# Swapping side chains on a minibinder for a BolA family regulator

The target was a bacterial BolA family transcriptional regulator.

Target sequence: MDINQLILLVKSKIEQKILTQSILIKDNTYLHKKHLSHQEGKFHLKMIIKSDELKKHNKLQATRIIYNILDEEIKEYIHSLEILVN

Starting minibinder: NELEDSDIIIRFPPGDAMADIFARLLNGEINVAQATAIAAEEGVTLVREEFYEAVDKKTGEKTAVLRLTYSSGATLVLRLSKDELRELFPPPN

In silico complex, binder last:
């Protein structure tokens, strides 16, 4: 699993469960100037999600929803996750 | 300040047990004391629990920041309203 495949997977899983106006996923791991396709470590992601559906929830509830959608990816591939819901 | 543009920050160094523990905490299945007790069974102890007030730069609203740091390096940082804090901690009394 490389970082681009991970970003596409994460975006797809969120969009399958939540109606979003936009979703931006940033990879901060790439700033260390390494190819990430075969790295043993986990990746660093920041997610900026615009969703009227998520905005019906408070921040904690929105975070729960996202965390539960991505629980496998968080365990397997993600070292650090930042979330902003707009 | 790491939370200026984020609602939540989660870090998972080696020692994946905390990822499951944080999931259960966020889902309301356990509280912080219970999460810390379960972590201790895995050899991971709570090192720091910090509360402070912050201001949301976009809205000007006062928020509370909770930072939990565990001995493995696992970290949970939440920018919460007072109501959200009440969900994670039992009401007083």

All structures and outcomes described here were computed by a model, and none was measured in the laboratory.

## F12I and A23K

The first mutant changed the binder's F12, a first-strand residue lying against target I74, and A23, a first-helix residue touching target Y67. Predicted affinity was higher, and this became the best design so far. I12 kept the backbone hydrogen bonds to target H79 and leaned on target Y67, while K23 stayed against that ring and formed a salt bridge with target D71. The charge pair was a plausible source of the gain, though neither swap was tested alone.

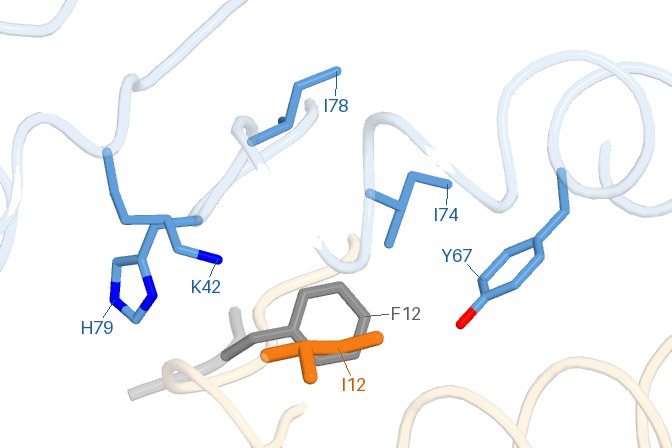
F12I, with the old side chain in gray, the new one in orange, and target residues including Y67, I74 and H79 in blue. In every panel, a dashed line is a polar contact in that particular model; a bond that most other predictions lack is treated as absent in the text.

## I12Q

Glutamine then replaced the binder's I12, which rested on target Y67. The predicted effect was negative, so isoleucine stayed. Q12 hydrogen-bonded to the backbone of target I74, but binder F22 left target Y67 and binder D20 lost its salt bridge to target K75. The new bond probably did not repay the cost of putting an amide among hydrophobic side chains.

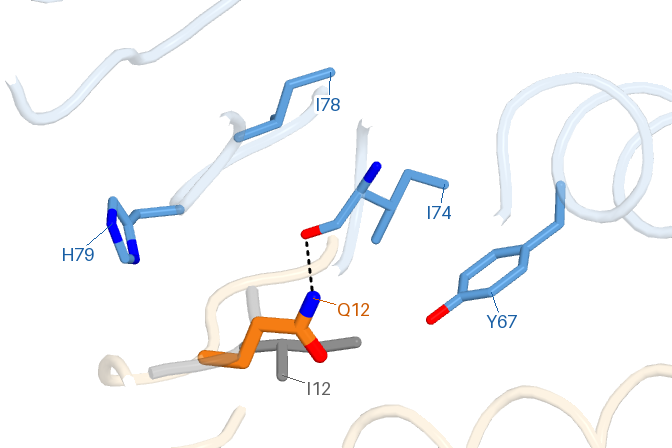
I12Q beside target Y67, I74, I78 and H79.

## D7T, M18V, A19S and R79K

Binder D7 had a salt bridge to target K59, touched L84 and hydrogen-bonded to the V85 backbone. Binder A19 met target Y67 and K75, while M18 and R79 only grazed the target. With all four swapped, predicted affinity was lower, and none was kept. S19 added a hydrogen bond to target Y67, but T7 lost the salt bridge and the contacts with target L84 and V85. Removing the carboxylate may have been the main cost, although the other swaps could have contributed.

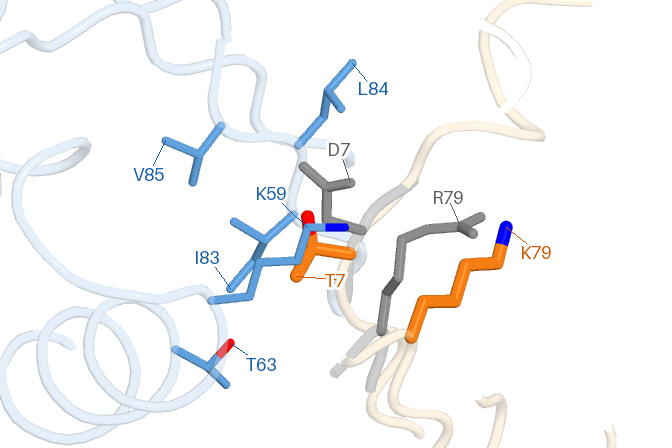
D7T and R79K, shown with target K59, I83, L84 and V85.

## L3E and I8M

The binder's L3 sat in a loop with no lasting hold on the target, and I8, on the first strand, lay against target T63 and I83. This pair of swaps gave higher predicted affinity and was carried forward. E3 found no steady partner, whereas M8 kept the old contacts and also reached target Y67. The longer, more flexible methionine probably filled the space between the target's helix and strand more fully.

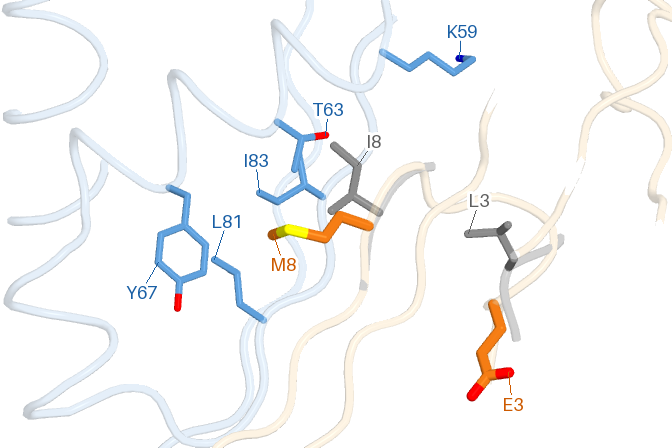
I8M and L3E, with target T63, Y67, L81 and I83.

## I10L, P14L, T36N and R79Q

On the binder's first strand, I10 nestled among target Y67, I74 and L81. Binder P14 touched target K42, R79 brushed target K59, and T36 had no steady contact. The predicted effect of the four swaps was positive, making this the best design so far. L10 still touched target Y67 and I74 and kept its backbone bond to L81, and the other swapped sites changed little. Elsewhere, binder D56 gained a salt bridge to target K59. The contacts did not single out a responsible swap.

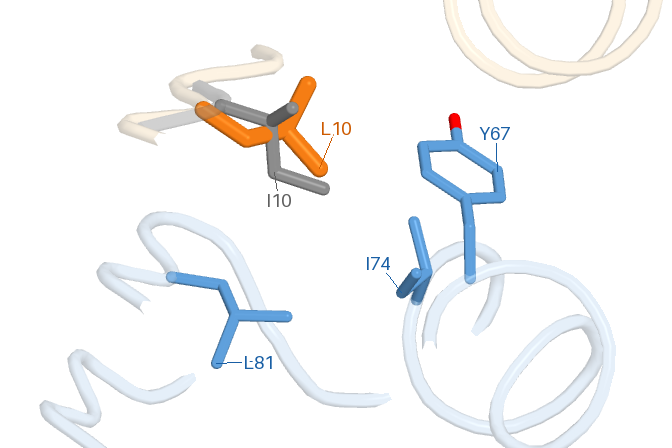
I10L among target Y67, I74 and L81.

## L10F

Phenylalanine was tried in place of binder L10, which lay against target Y67 and I74. Predicted affinity was far lower, and leucine remained. The model could not place this mutant reliably on the target. A site that accepted isoleucine and leucine presumably had too little room for a rigid ring.

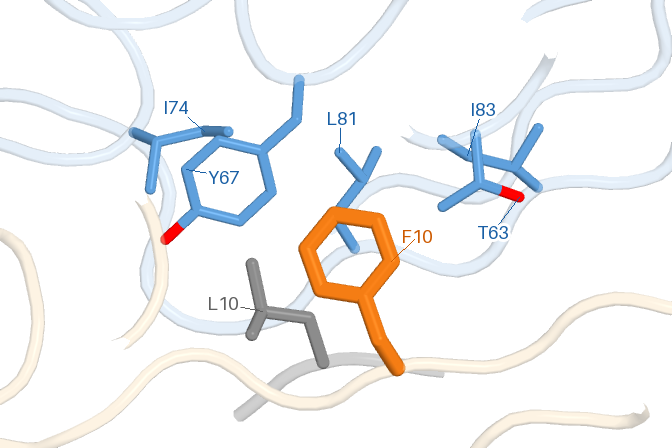
L10F overlaid on the earlier design's pose, with target Y67, I74 and L81.

## P13E

The binder's P13, at the end of the first strand, only skimmed target K42 and H79. With glutamate there, predicted affinity was essentially unchanged, and the swap was not adopted. E13 touched target S80 and the binder shifted, its D7 now pairing with the backbone of target V85 instead of I83. Removing proline may have let the strand slide into a different but comparable arrangement.

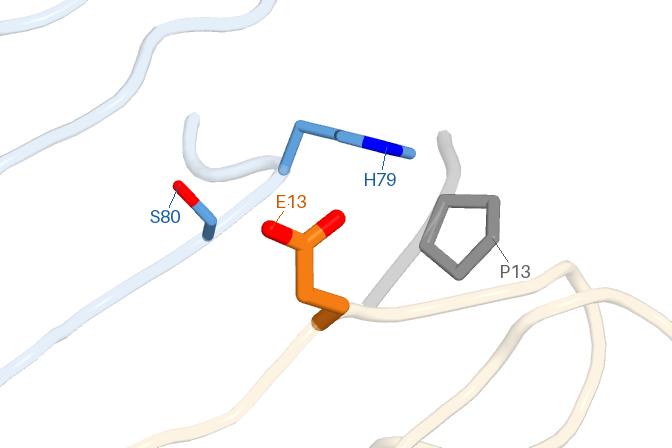
P13E near target H79 and S80, with the old binder overlaid on the new pose.

## M8I

This mutant returned binder M8, which touched target T63, Y67, L81 and I83, to isoleucine. The predicted effect was strongly negative, so methionine stayed. I8 held on to target T63 and I83 but fell short of Y67 and L81. This single swap supported the idea that methionine's reach lay behind the earlier gain from L3E and I8M.

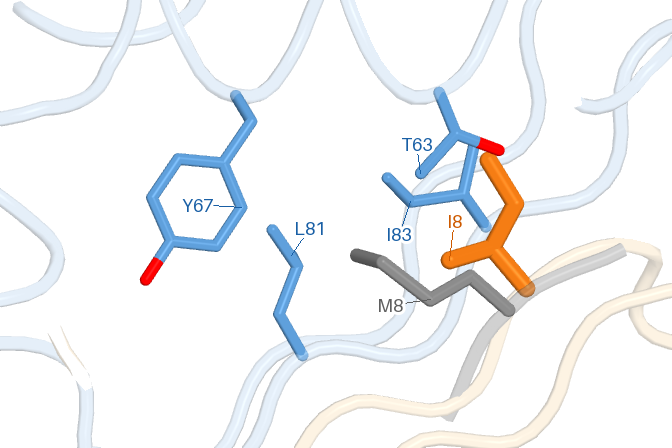
M8I facing target T63, Y67, L81 and I83.

## L10N, L26F, N27S and L88F

All four binder positions contacted the target's helical surface: L10 at Y67 and I74, L26 at T63, R64 and Y67, N27 at R64 and N68, and L88 at L60. Swapping them together left predicted affinity much lower, and the mutant was dropped. No dependable binding arrangement emerged. A polar asparagine in a hydrophobic site, crowding by the new rings, or loss of binder N27's hydrogen bond could each have played a part.

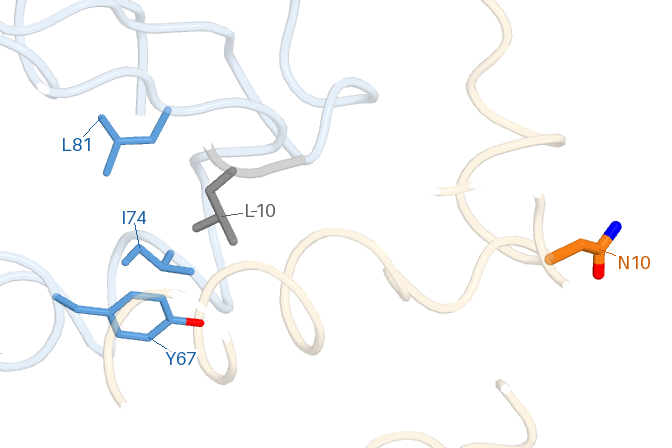
L10N superimposed on the earlier design's pose, with target Y67, I74 and L81.

## I9A and K23Q

Binder I9 rested against target E82, and binder K23 lay along target Y67 while pairing with D71. Predicted affinity came out far lower for the double mutant, which was set aside. Its position on the target was too uncertain to read contacts from. Trimming a strand side chain while removing a salt bridge may have loosened two parts of the interface at once.

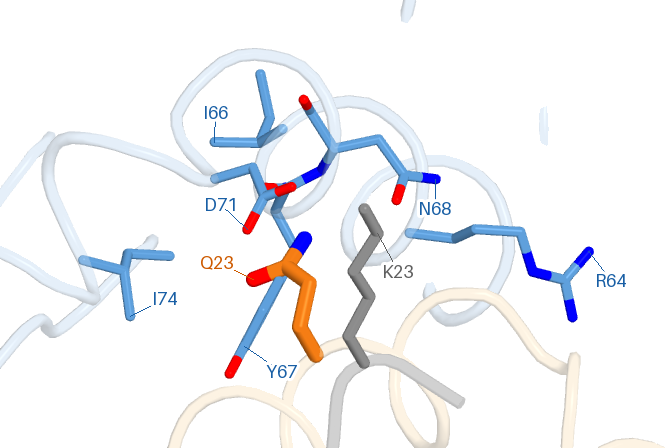
K23Q placed on the earlier design's pose, with target residues including Y67, N68 and D71.

## R11Y

Tyrosine replaced the binder's R11, a first-strand residue in glancing contact with target H79 and S80. The predicted effect was about neutral, and arginine was retained. Y11 settled against target H79, but that contact apparently added little.

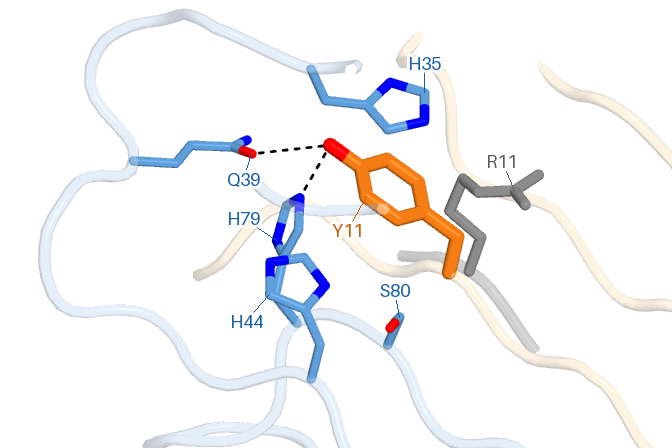
R11Y with target H35, Q39, H44, H79 and S80.

## R11L and K23E

The lightly engaged binder R11 was swapped again, now together with K23, the partner of target D71. Predicted affinity was much lower, and both swaps were discarded. L11 touched target H79. E23 still lay on target Y67 but brought a negative charge next to D71. Since position 11 had tolerated tyrosine, turning attraction into repulsion at position 23 was the likelier cause.

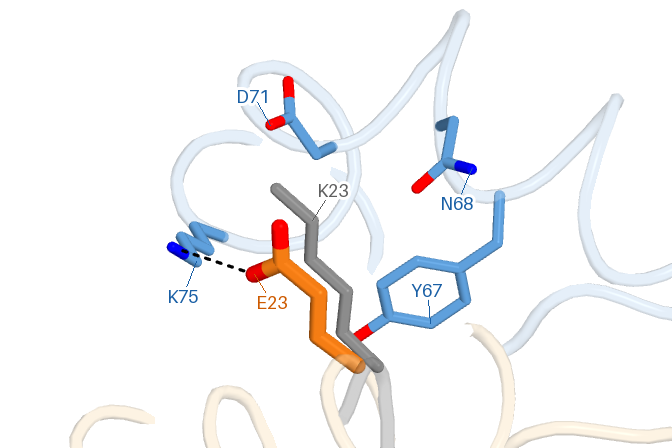
K23E alongside target Y67, N68, D71 and K75.

## F22W and L88Y

Two helical binder residues were enlarged: F22, which touched target Y67, and L88, which touched target L60. The predicted effect was large and negative, leaving the best design so far as it was. The model found no convincing placement for the mutant. One or both larger side chains may have crowded the interface or disturbed the binder's own packing.

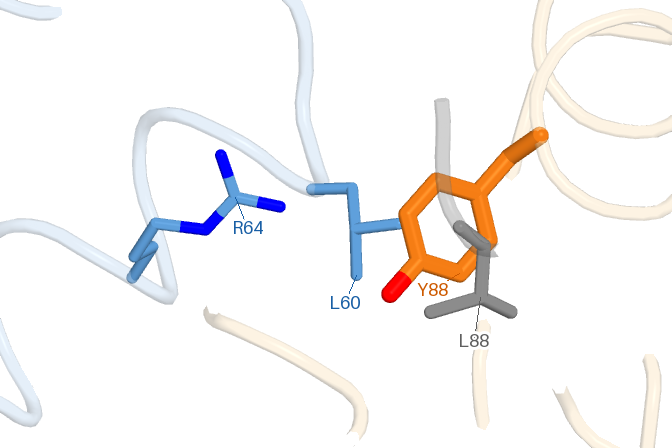
L88Y near target L60 and R64.

## L10R, F22V, Q79N and E87Q

Binder L10 and F22 both lay against target Y67, while binder Q79 grazed target K59 and E87 rested on target L60. This mutant had far lower predicted affinity and was not kept. It gave no trustworthy complex to inspect. A charged arginine in the hydrophobic site at position 10 was the most obvious suspect, but its effect could not be separated from the rest.

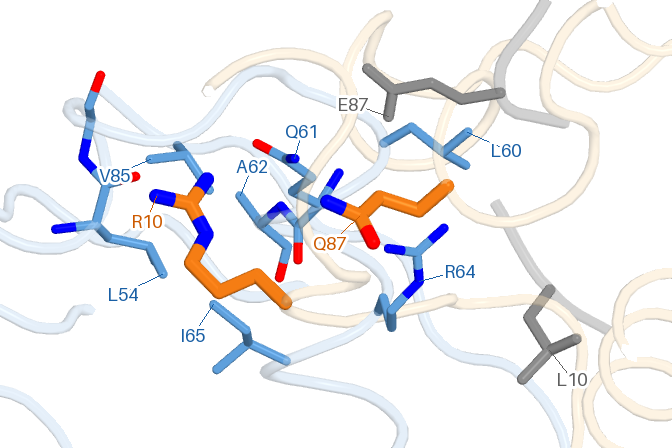
L10R and E87Q overlaid on the earlier design's pose, with target residues including L60, R64 and V85.

## K23N and D56W

Each old binder residue made a salt bridge, K23 with target D71 and D56, on the second strand, with target K59. The predicted effect of swapping both was strongly negative, so neither change survived. N23 and W56 still touched target Y67 and K59, respectively, but without charge pairing. The binder also shifted, and its E3 formed salt bridges with target K26 and K46, which apparently could not offset the losses.

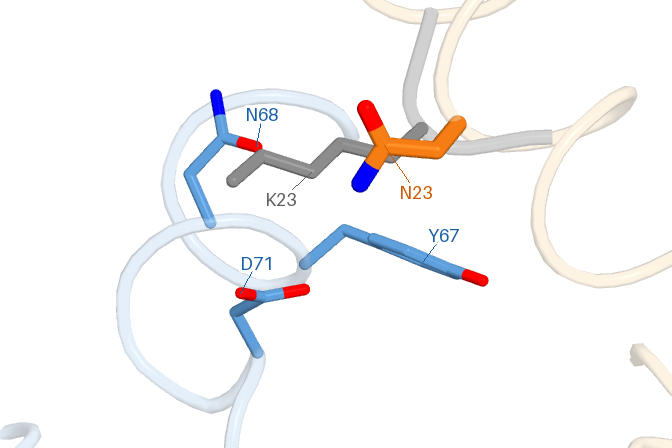
K23N next to target Y67, N68 and D71.

## R11H and E84T

The binder's E84, in its third helix, lay against target N58, K59 and L60 and hydrogen-bonded to the backbone of the last two. It was swapped along with the peripheral binder R11. Predicted affinity stayed about level, and the mutant was not carried forward. H11 remained marginal, and T84 kept only the contact with target L60. The contacts did not explain why losing those hydrogen bonds cost so little.

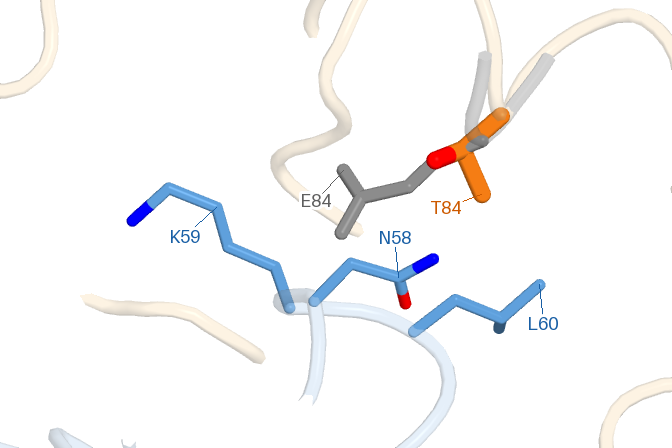
E84T with target N58, K59 and L60.

## E84L

Binder E84, with its bonds to the backbone of target K59 and L60, was next changed alone to leucine. Predicted affinity was far lower, and glutamate stayed. Like threonine, leucine touched only target L60, so the missing hydrogen bonds seemed an incomplete explanation. A bulky nonpolar group may have shielded the start of the target helix from water in a way that small, polar threonine did not. Binder M8 also lost target Y67, and binder D56 its salt bridge.

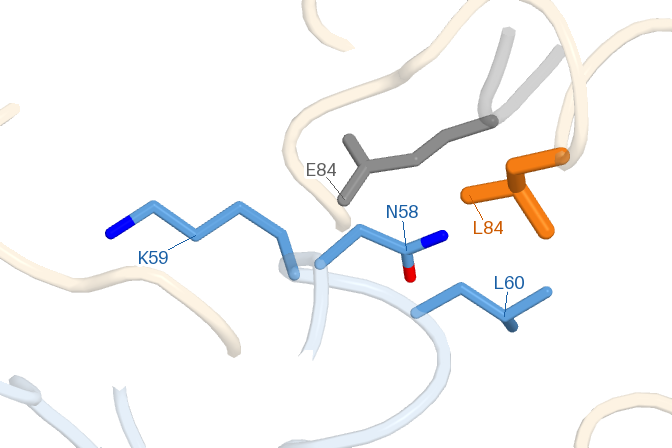
E84L with target N58, K59 and L60.

## P13H

Histidine replaced binder P13, which made only faint contact with target K42 and H79. Predicted affinity was higher, and the mutant became the best design so far. H13 met target S80 and the strand slid by two residues, so that binder D7, I12 and L14 paired with the backbone of target V85, L81 and H79, respectively. Binder E3 now touched target I48 and formed salt bridges with K26 and K46. These contacts may have helped, but P13E and the K23N and D56W mutant had also shifted without benefit, so movement alone seemed insufficient.

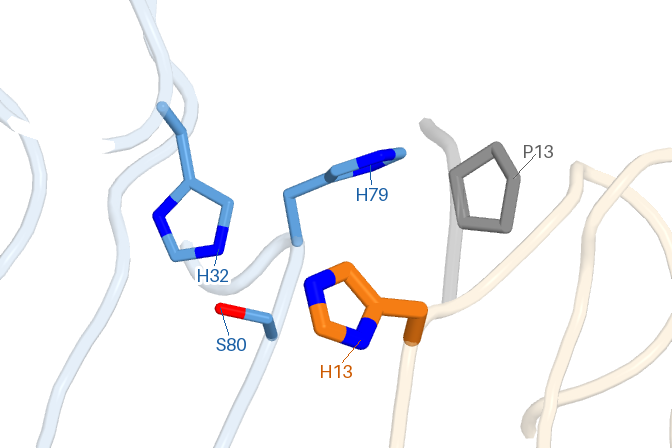
P13H near target H32, H79 and S80, with the old binder overlaid on the new pose.

## I9A

In the shifted arrangement, binder I9 was surrounded by target K59, A62, T63, I83 and V85. Shortening it to alanine had a negative predicted effect, and isoleucine was kept. A9 preserved the backbone hydrogen bonds but no longer packed against target A62, T63 or I83, probably leaving that hollow underfilled.

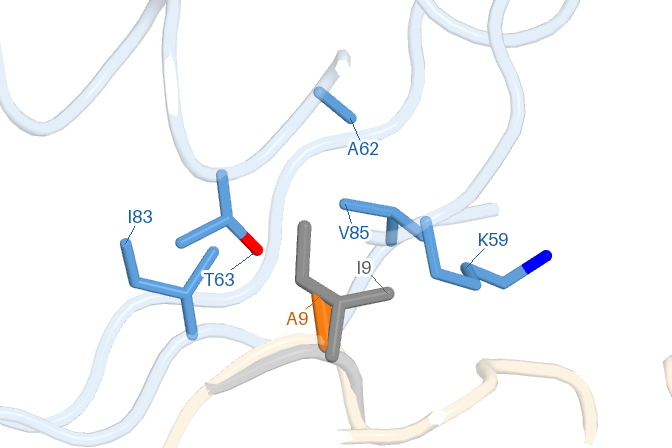
I9A amid target K59, A62, T63, I83 and V85.

## The final design and what the predictions favored

The best design overall was the P13H mutant, which also carried L3E, I8M, I10L, F12I, P14L, A23K, T36N and R79Q. Its predicted affinity was far higher than that of the starting design, and its interface was modelled with confidence.

Final sequence: NEEEDSDMILRIHLGDAMADIFKRLLNGEINVAQANAIAAEEGVTLVREEFYEAVDKKTGEKTAVLRLTYSSGATLVLQLSKDELRELFPPPN

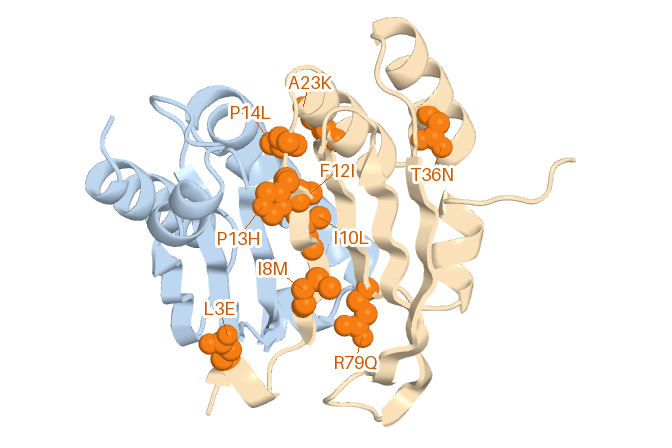
The whole final complex, with the target in pale blue, the binder in pale orange, and side chains that differ from the start as orange spheres.

The predictions favored a binder strand paired with the target's backbone from H79 to V85 and carrying aliphatic side chains: methionine at binder position 8, isoleucine at 9 and 12, and leucine at 10. Positions 8, 10 and 12 were tested only before the strand slid and their partners changed, so those preferences were less certain in the final arrangement. Histidine was preferred at binder position 13, while position 11 appeared tolerant.

Beside the strand, the favored designs surrounded target Y67 with binder F22, K23 and L26 and matched the target's charges: binder K23 with target D71, binder D56 with target K59 and, after the shift, binder E3 with target K26 and K46. A polar residue suited binder position 84, beside the backbone of target K59 and L60. The predictions argued against leucine at binder position 84, isoleucine at 8, alanine at 9, phenylalanine at 10 and glutamine at 12. On the weaker evidence of combined swaps, they also disfavored polar or charged residues at 10, larger rings at 22 and 88, and giving up the positive charge at 23.